User: What is the target, and where does the binder sit on it? These are the sequences.

Target: MAIPAPEKIEQFVSPALAQIGLAVEDVKVVRAGAKSQVIVLVDADERPDLDVLEQATHEVSSALDAAEARGEADFGAQGYTLEVSTPGIDAPLTQPRHWRRNRGRIAEISLADGSAIAARIGALSPDEESIILVTSKGPKGRLKAVGQRVQLTNVARAVVQVEFSNPPAAEKDFAGLDYDDALTRLEDNK

Starting binder: MKEEEKLKFVYEVVSLKISKNGKIVFVLRFYLENGKKEVEIVIETEDKEFAKELIKQFEEKLNQ

A model of the two together, with the target as the first chain:
């Protein structure tokens, strides 16, 4: 029997992780010599600390062992190694919580029509369907922060970018507005 | 070191794995950049309190 597919591994571990407030972001299975490596990426609305990650590691290990004991998984005579990890900065924003966590950060955003925007992440709508994106416009020395509302279903890909400079104050302030206040500012046409 | 060559802390990735002895190993990956160079610092330890302190120190010092 082959090593379980990532989707099966996710099924085995998701219930236990959910009980401690963690979502499975991804599962990777990598062959490393005679052994396979199972990597489970976990996340939550608040970034898990080491105590939570340690508990998660034990929970994942126990769930995989239980699945093997039930005959639902076979990791072979050599077994597997387990790694539980937080996502890297280059992980795409695919869930509403990713947008909430990265509020105020610059992202490179590809839209469904093939166009791309570099924008600062503002407020997520209460229904989690829309995001406010903030850019700067205008002549050098007189830049103004400009917002736009984007439906998340129109986002093909979004990845947070490293920002080495201090954020422009106007963009930071706009991105920090609550969703309703941000909508009001969009209507002010400033 | 020149100002444009200074490395700045960019982000961290925290991984936990289980050693041969059944203990948790904390693998801390810290990423630093200056626009020309990218540096990865990898620290492995079984000492959770040491790992917590390292994360705290990297975040505090490099984000000043």
């Amino acid at each position: 029997m082959a090593i379980p597919a990532p989707e099966k591994i996710e099924q085995f571990v998701s219930p236990a992780l959910a009980q401690i407030g963690l979502a499975v972001e991804d599962v990777k299975v990598v062959r490393a010599g005679a052994k396979s490596q199972v990597i489970v990426l976990v996340d939550a609305d608040e970034r898990p600390d080491l105590d939570v990650l340690e508990q998660a590691t034990h929970e994942v290990s126990s769930a995989l062992d239980a699945a093997e004991a039930r005959g639902e998984a076979d990791f072979g005579a050599q077994g597997y190694t387990l790694e539980v990890s937080t996502p890297g900065i280059d992980a795409p924003l695919t869930q509403p919580r990713h947008w909430r966590r990265n509020r105020g950060r610059i992202a490179e955003i590809s839209l469904a029509d093939g166009s791309a925007i570099a924008a600062r992440i503002g407020a997520l709508s209460p229904d989690e369907e829309s995001i406010i994106l903030v850019t700067s416009k205008g002549p050098k020395g007189r830049l103004k922060a400009v917002g736009q509302r984007v439906q998340l279903t129109n986002v093909a890909r979004a990845v947070v970018q490293v920002e080495f400079s201090n954020p422009p104050a106007a963009e930071k302030d706009f991105a920090g507005l609550d969703y309703d206040d941000a909508l009001t500012r969009l209507e002010d046409n400033k | 070191m020149k100002e444009e060559e200074k490395l700045k802390f960019v982000y961290e990735v925290v991984s936990l794995k289980i050693s041969k002895n059944g203990k948790i190993v904390f693998v801390l990956r810290f990423y630093l950049e200056n626009g020309k160079k990218e540096v990865e610092i990898v620290i492995e330890t079984e000492d959770k309190e040491f790992a917590k302190e390292l994360i705290k120190q990297f975040e505090e010092k490099l984000n000043q």

Advisor: The target is the ribosome maturation factor RimP from Corynebacterium. The site combines a helix spanning L50 to S61, a strand from T81 to S85, the following loop through I89, and a second loop around V162 and F164. The 64-residue minibinder lays its first strand alongside the target strand. All structures and outcomes here are computed, and none comes from a binding measurement. Each trial is compared with the reference, the best design so far, which is initially the starting binder.

User: What happens with Y to Q at position 11 and V to I at position 13?

Advisor: The variant is less likely to bind, by the model. Binder Y11 rests against target G88 and I89, whereas Q11 makes no lasting contact. Position 13 only grazes the target with either side chain, and the binder adopts a different pose. Losing the ring may be responsible, but the two replacements are not separated.

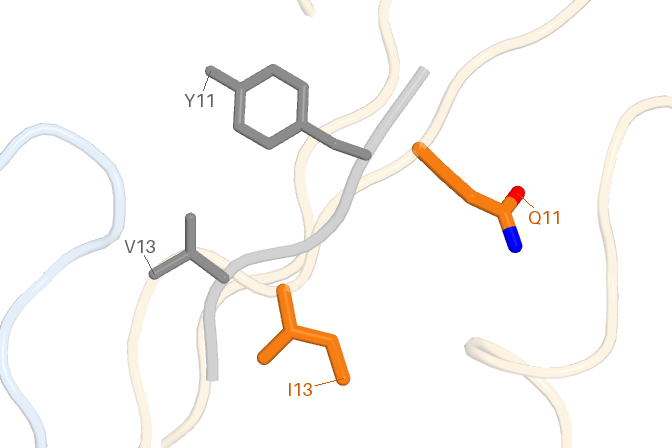
Y to Q at position 11 and V to I at position 13, with the old binder laid onto the new pose; old side chains are gray, new ones orange, and target residues, when near enough to draw, blue. Here and below, any dashes link polar atoms that lie close in one sampled model; the description keeps to bonds found in a majority of the models.

User: What about V to L at position 14 with E to L at position 38?

Advisor: This pair is expected to enhance affinity, and it becomes the reference. Binder L14 keeps the valine's contacts with target L50 and L53 and its backbone hydrogen bonds to S85 and T86. Binder L38 reaches target V162, where glutamate has no stable contact, and binder I18 gains a backbone hydrogen bond with target L82. Added hydrophobic contact and longer strand pairing plausibly help, though neither leucine can take the credit alone.

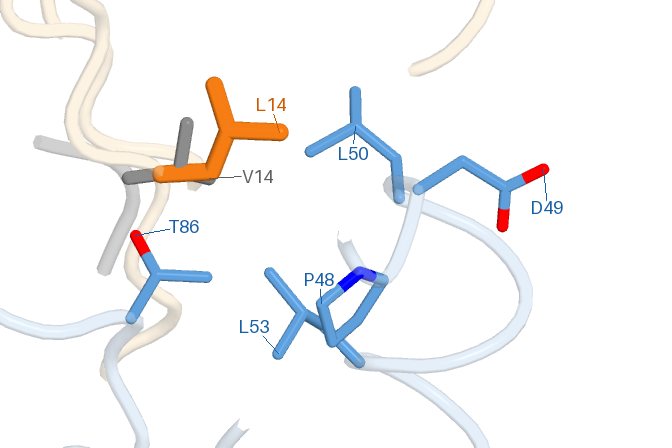
V to L at position 14, with target P48, D49, L50, L53 and T86.

User: How does L to R at position 16 fare alongside Y to F at position 31?

Advisor: It is predicted to be damaging. Binder L16 lies against target L53 and E54 and pairs its backbone with V84. R16 instead meets target T81 and forms a salt bridge with E83 as the pose shifts. Binder F31 also loses the tyrosine's contact with target I89. The new charge pair apparently fails to repay these losses.

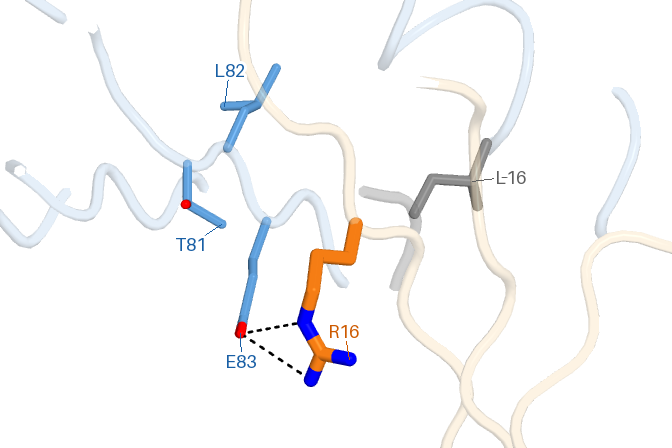
L to R at position 16, with the old binder laid onto the new pose beside target T81, L82 and E83.

User: And K to L at position 8 with K to I at position 52?

Advisor: This is expected to be a much weaker binder. In the reference, binder K8 only brushes target N166, while binder K52 forms a salt bridge with target D51. Isoleucine cannot supply that charge, which may matter, but the variant's placement is too uncertain to describe new contacts.

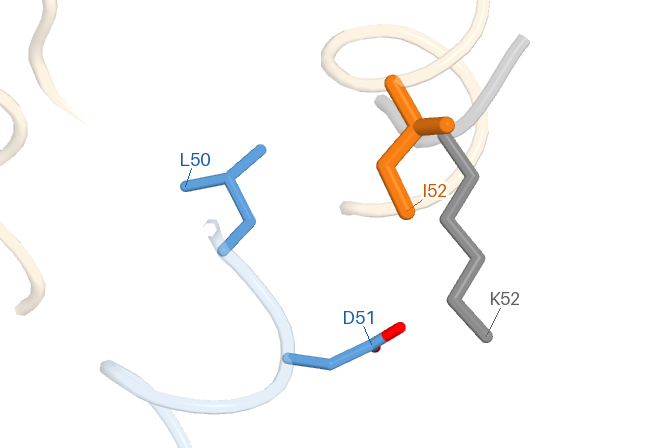
K to I at position 52, with target L50 and D51.

User: What follows from V to S at position 13 and K to M at position 17?

Advisor: Together they are expected to reduce affinity. Binder V13 sits against target G88, which S13 scarcely reaches, while M17 touches target E83 as the lysine does. The pose shifts, and binder Y11 trades its contacts with target P87, G88 and I89 for a hydrogen bond to T86. A looser hold on this loop is a possible cause.

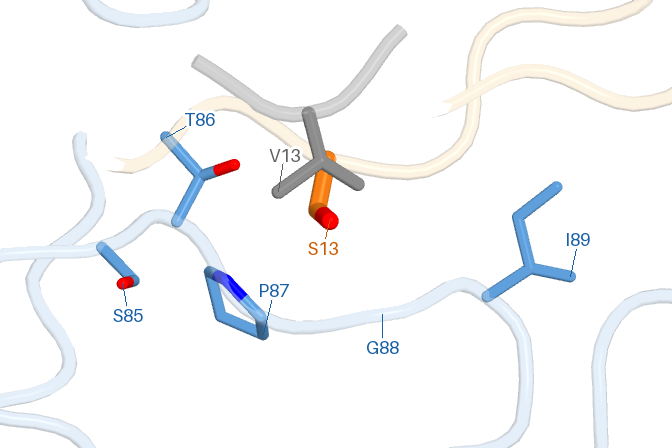
V to S at position 13, with target S85 through I89.

User: What does I to M at position 55 do?

Advisor: The replacement is predicted to be damaging. Both side chains reach from the binder's helix to target L50, so the contacts do not explain the difference.

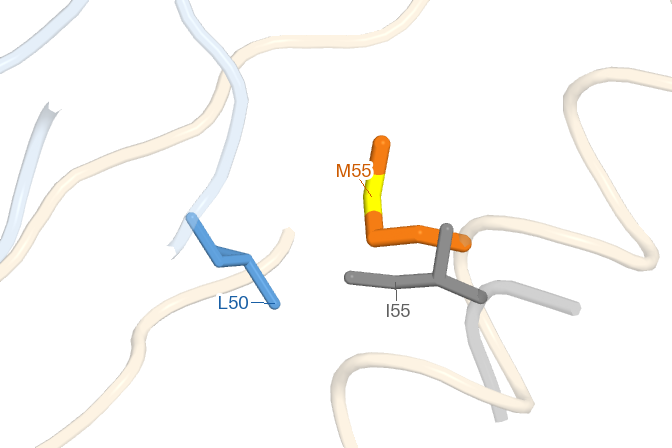
I to M at position 55, with target L50.

User: How about L to M at position 14 with K to N at position 48?

Advisor: By the model, this variant is far less likely to bind. Binder L14 normally touches target L50 and L53, and binder K48 forms salt bridges with target D51 and E54. No reliable pose emerges for the variant. Neutral asparagine gives up the charge pairing, although the more flexible methionine could also contribute.

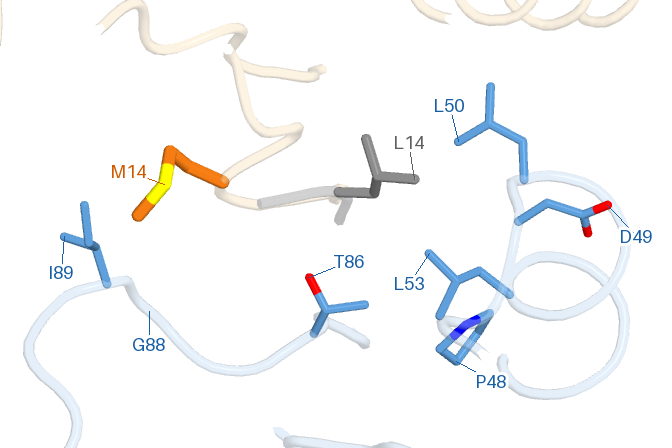
L to M at position 14, laid onto the reference pose, with target residues including L50, L53 and T86.

User: What about K to H at position 48 alone?

Advisor: It is expected to reduce affinity sharply. H48 touches target E54 and hydrogen-bonds to it, but the lysine's salt bridges to D51 and E54 are gone. The pose shifts, and binder Y11 loses its hold on target P87 through I89. Histidine is shorter and mostly uncharged at neutral pH, suggesting that this acidic patch favors a long, positive side chain.

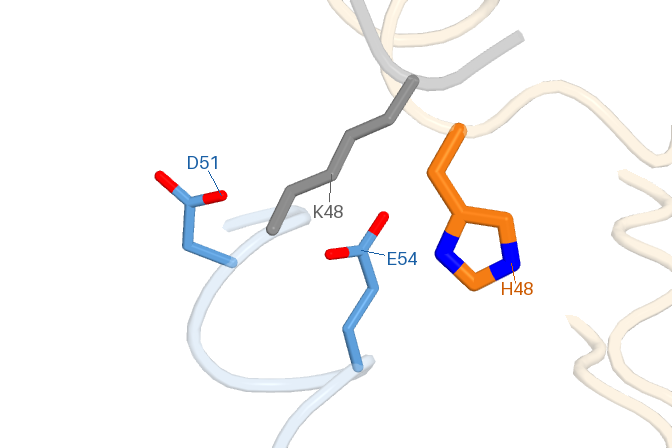
K to H at position 48, with target D51 and E54.

User: What is the effect of I to F at position 18?

Advisor: It is predicted to be severely damaging. Binder I18 touches target T57 and pairs its backbone with L82. In a different pose, F18 touches target E54 and T57 and pairs with V84, normally the partner of binder L16. The ring may be too bulky for the original alignment of the strands.

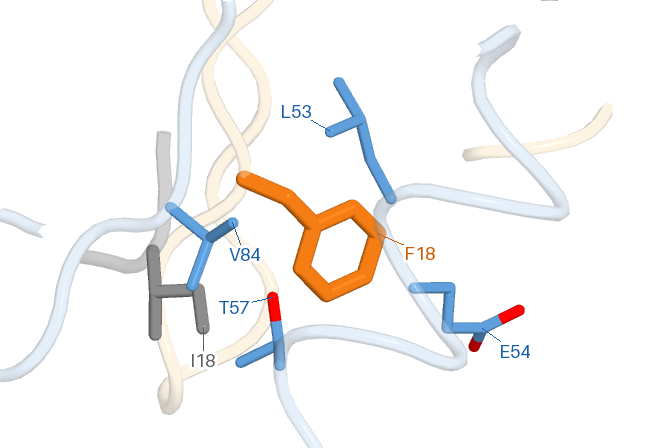
I to F at position 18, with the old binder laid onto the new pose beside target L53, E54, T57 and V84.

User: And S to D at position 15 together with I to M at position 55?

Advisor: A much weaker binder is expected. Binder S15 hydrogen-bonds to target E83 and lies against S85, while binder I55 touches target L50. The variant cannot be placed with confidence. Since M55 alone does less harm, aspartate probably adds to the loss, perhaps through repulsion from target E83.

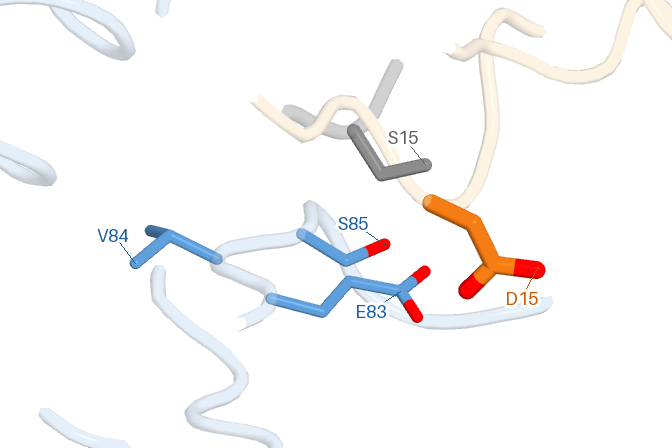
S to D at position 15, laid onto the reference pose beside target E83, V84 and S85.

User: How does the trial with V to Y at position 13 and Y to W at position 31 turn out?

Advisor: The design is much less likely to bind, by the model. Binder Y13 only skims target G88, and binder position 31 moves from target I89 to V162 and F164. As the pose shifts, binder Y11 loses its contacts with target P87 through I89. The larger rings may fit poorly beside this loop, but their separate effects are unknown.

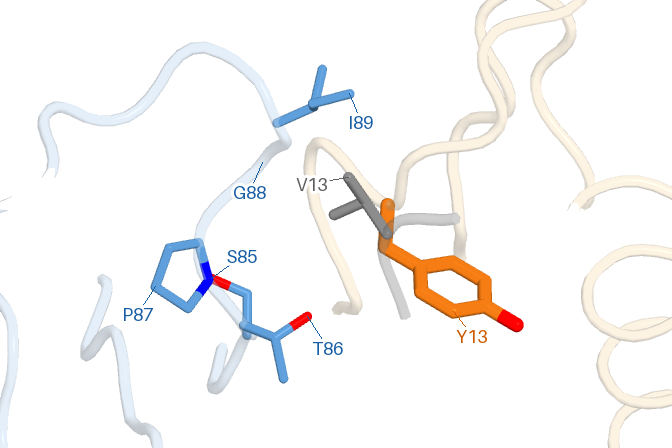
V to Y at position 13, with target S85 through I89.

User: What about K to F at position 8 and Y to M at position 11?

Advisor: These replacements are expected to reduce affinity greatly. Binder K8 hardly meets the target, but Y11 nestles against target R47, G88 and I89 and hydrogen-bonds to R47 and the P87 backbone. The variant has no dependable pose. Losing tyrosine is a plausible cause, although both trials that replace K8 fare badly, so that position cannot be dismissed.

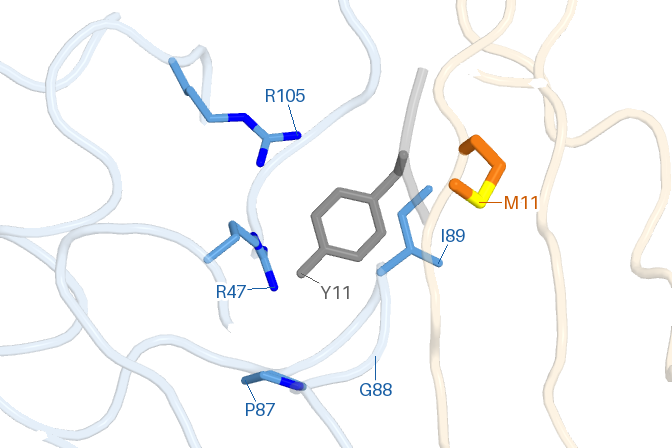
Y to M at position 11, laid onto the reference pose beside target R47, P87, G88, I89 and R105.

User: What comes of L to F at position 16 with G to V at position 35?

Advisor: The combination is predicted to be highly damaging. Binder F16 keeps the leucine's contacts and adds target L50, while V35, in a binder loop, loses the glycine's faint touch on target F164. Binder Y11 lets go of target P87 and G88, and binder L14 loses its hydrogen bond to target S85. The ring may crowd the interface, or valine may strain a turn suited to glycine.

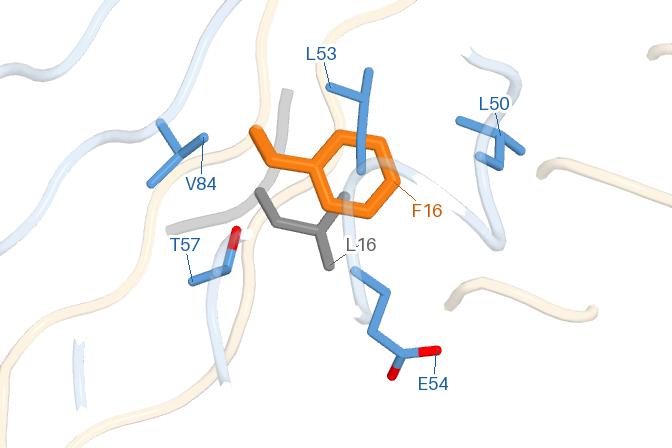
L to F at position 16, with target L50, L53, E54, T57 and V84.

User: And L to M at position 16?

Advisor: It is predicted to be tolerated, with no clear change, so the reference stays. M16 preserves the contacts with target L53 and E54 and the backbone pairing with V84, and also reaches L50. A flexible nonpolar chain seems to fit, but touching more of the target brings no evident benefit.

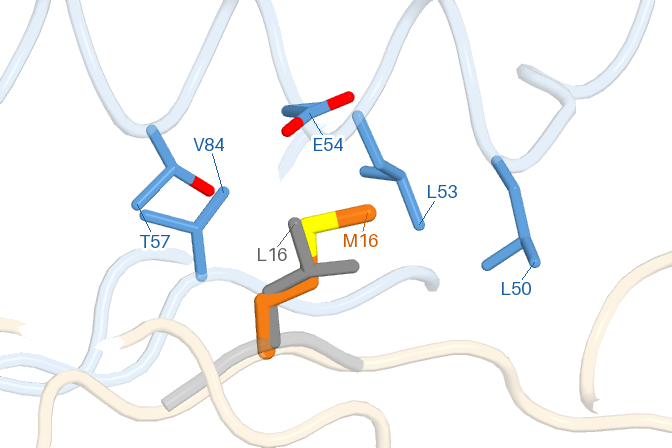
L to M at position 16, with target L50, L53, E54, T57 and V84.

User: What does Y to F at position 11 do?

Advisor: The result is expected to be a far weaker binder. Phenylalanine lacks only the hydroxyl, yet the hydrogen bonds to target R47 and P87 disappear along with the packing against G88 and I89, and the binder takes another pose. This suggests that the hydroxyl secures the ring against the target loop.

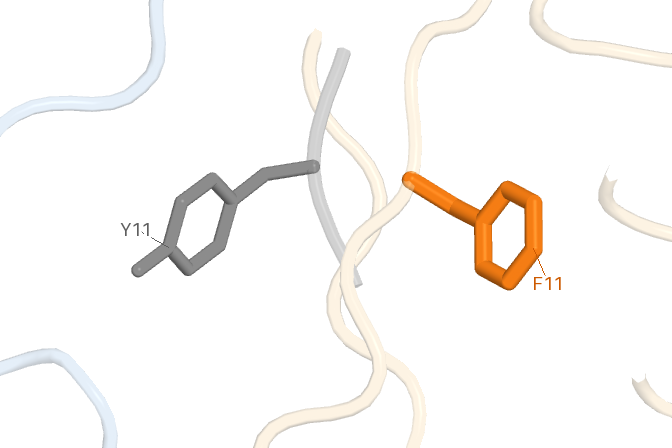
Y to F at position 11, with the old binder laid onto the new pose.

User: How about L to V at position 16?

Advisor: This replacement is predicted to be advantageous and is carried into the reference. V16 retains the contacts with target L53, E54 and V84 and adds T57. Binder F26 now reaches target E54 and binder L28 meets target L50, although binder L14 loses target L53. Valine is compact and favors strands, so it may let the binder's sheet settle more closely against the target helix.

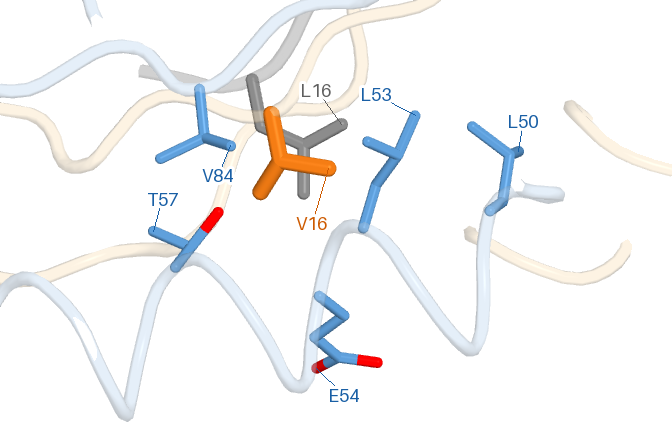
L to V at position 16, with target L50, L53, E54, T57 and V84.

User: What happens with E to V at position 33?

Advisor: Affinity is expected to stay about the same, and the reference keeps E33. Glutamate touches target V162 and F164, whereas valine touches only F164. Neither the charge nor that contact with V162 appears essential.

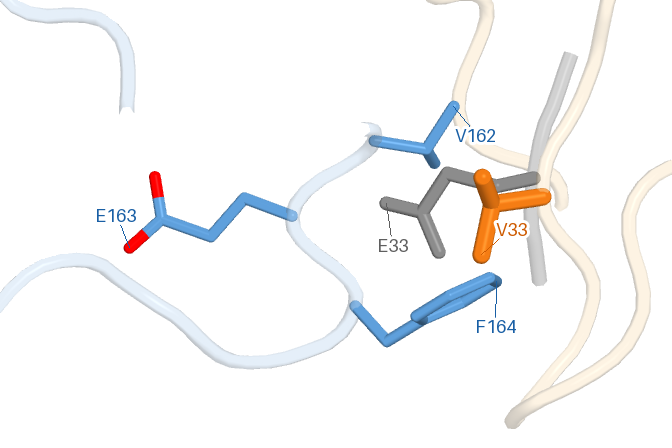
E to V at position 33, with target V162, E163 and F164.

User: Which design is best overall?

Advisor: It carries V to L at position 14, L to V at position 16 and E to L at position 38. It is expected to be a much stronger binder than the start, and its interface is predicted with confidence.

Final binder: MKEEEKLKFVYEVLSVKISKNGKIVFVLRFYLENGKKLVEIVIETEDKEFAKELIKQFEEKLNQ

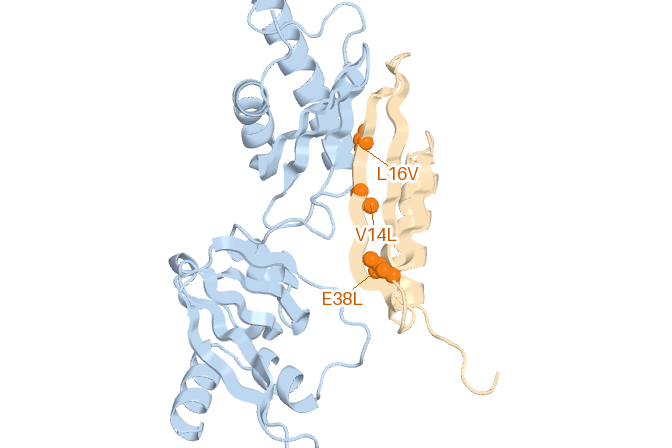
The whole final complex, with the target pale blue, the binder pale orange and the side chains that differ from the start as orange spheres.

User: What does this target want from a binder?

Advisor: The predictions favor a strand whose positions 14, 16 and 18 pair with the backbones of target T86, V84 and L82 while presenting aliphatic side chains to the target helix. Valine does best among the residues tried at 16, flanked by L14 and I18. Binder F26, L28 and I55 add nonpolar cover for target L50, and binder L38 meets target V162, though its benefit is seen only together with L14.

Around that core, the predictions favor specific polar partners: tyrosine with its hydroxyl at 11 for the target loop at P87 to I89, serine at 15 beside target E83, and lysine at 48, and possibly 52, facing the acidic side of the target helix. They disfavor phenylalanine at 11 or 18, histidine at 48 and methionine at 55. Paired replacements also suggest, less firmly, avoiding a negative charge at 15, arginine or an aromatic ring at 16, and departures from valine at 13.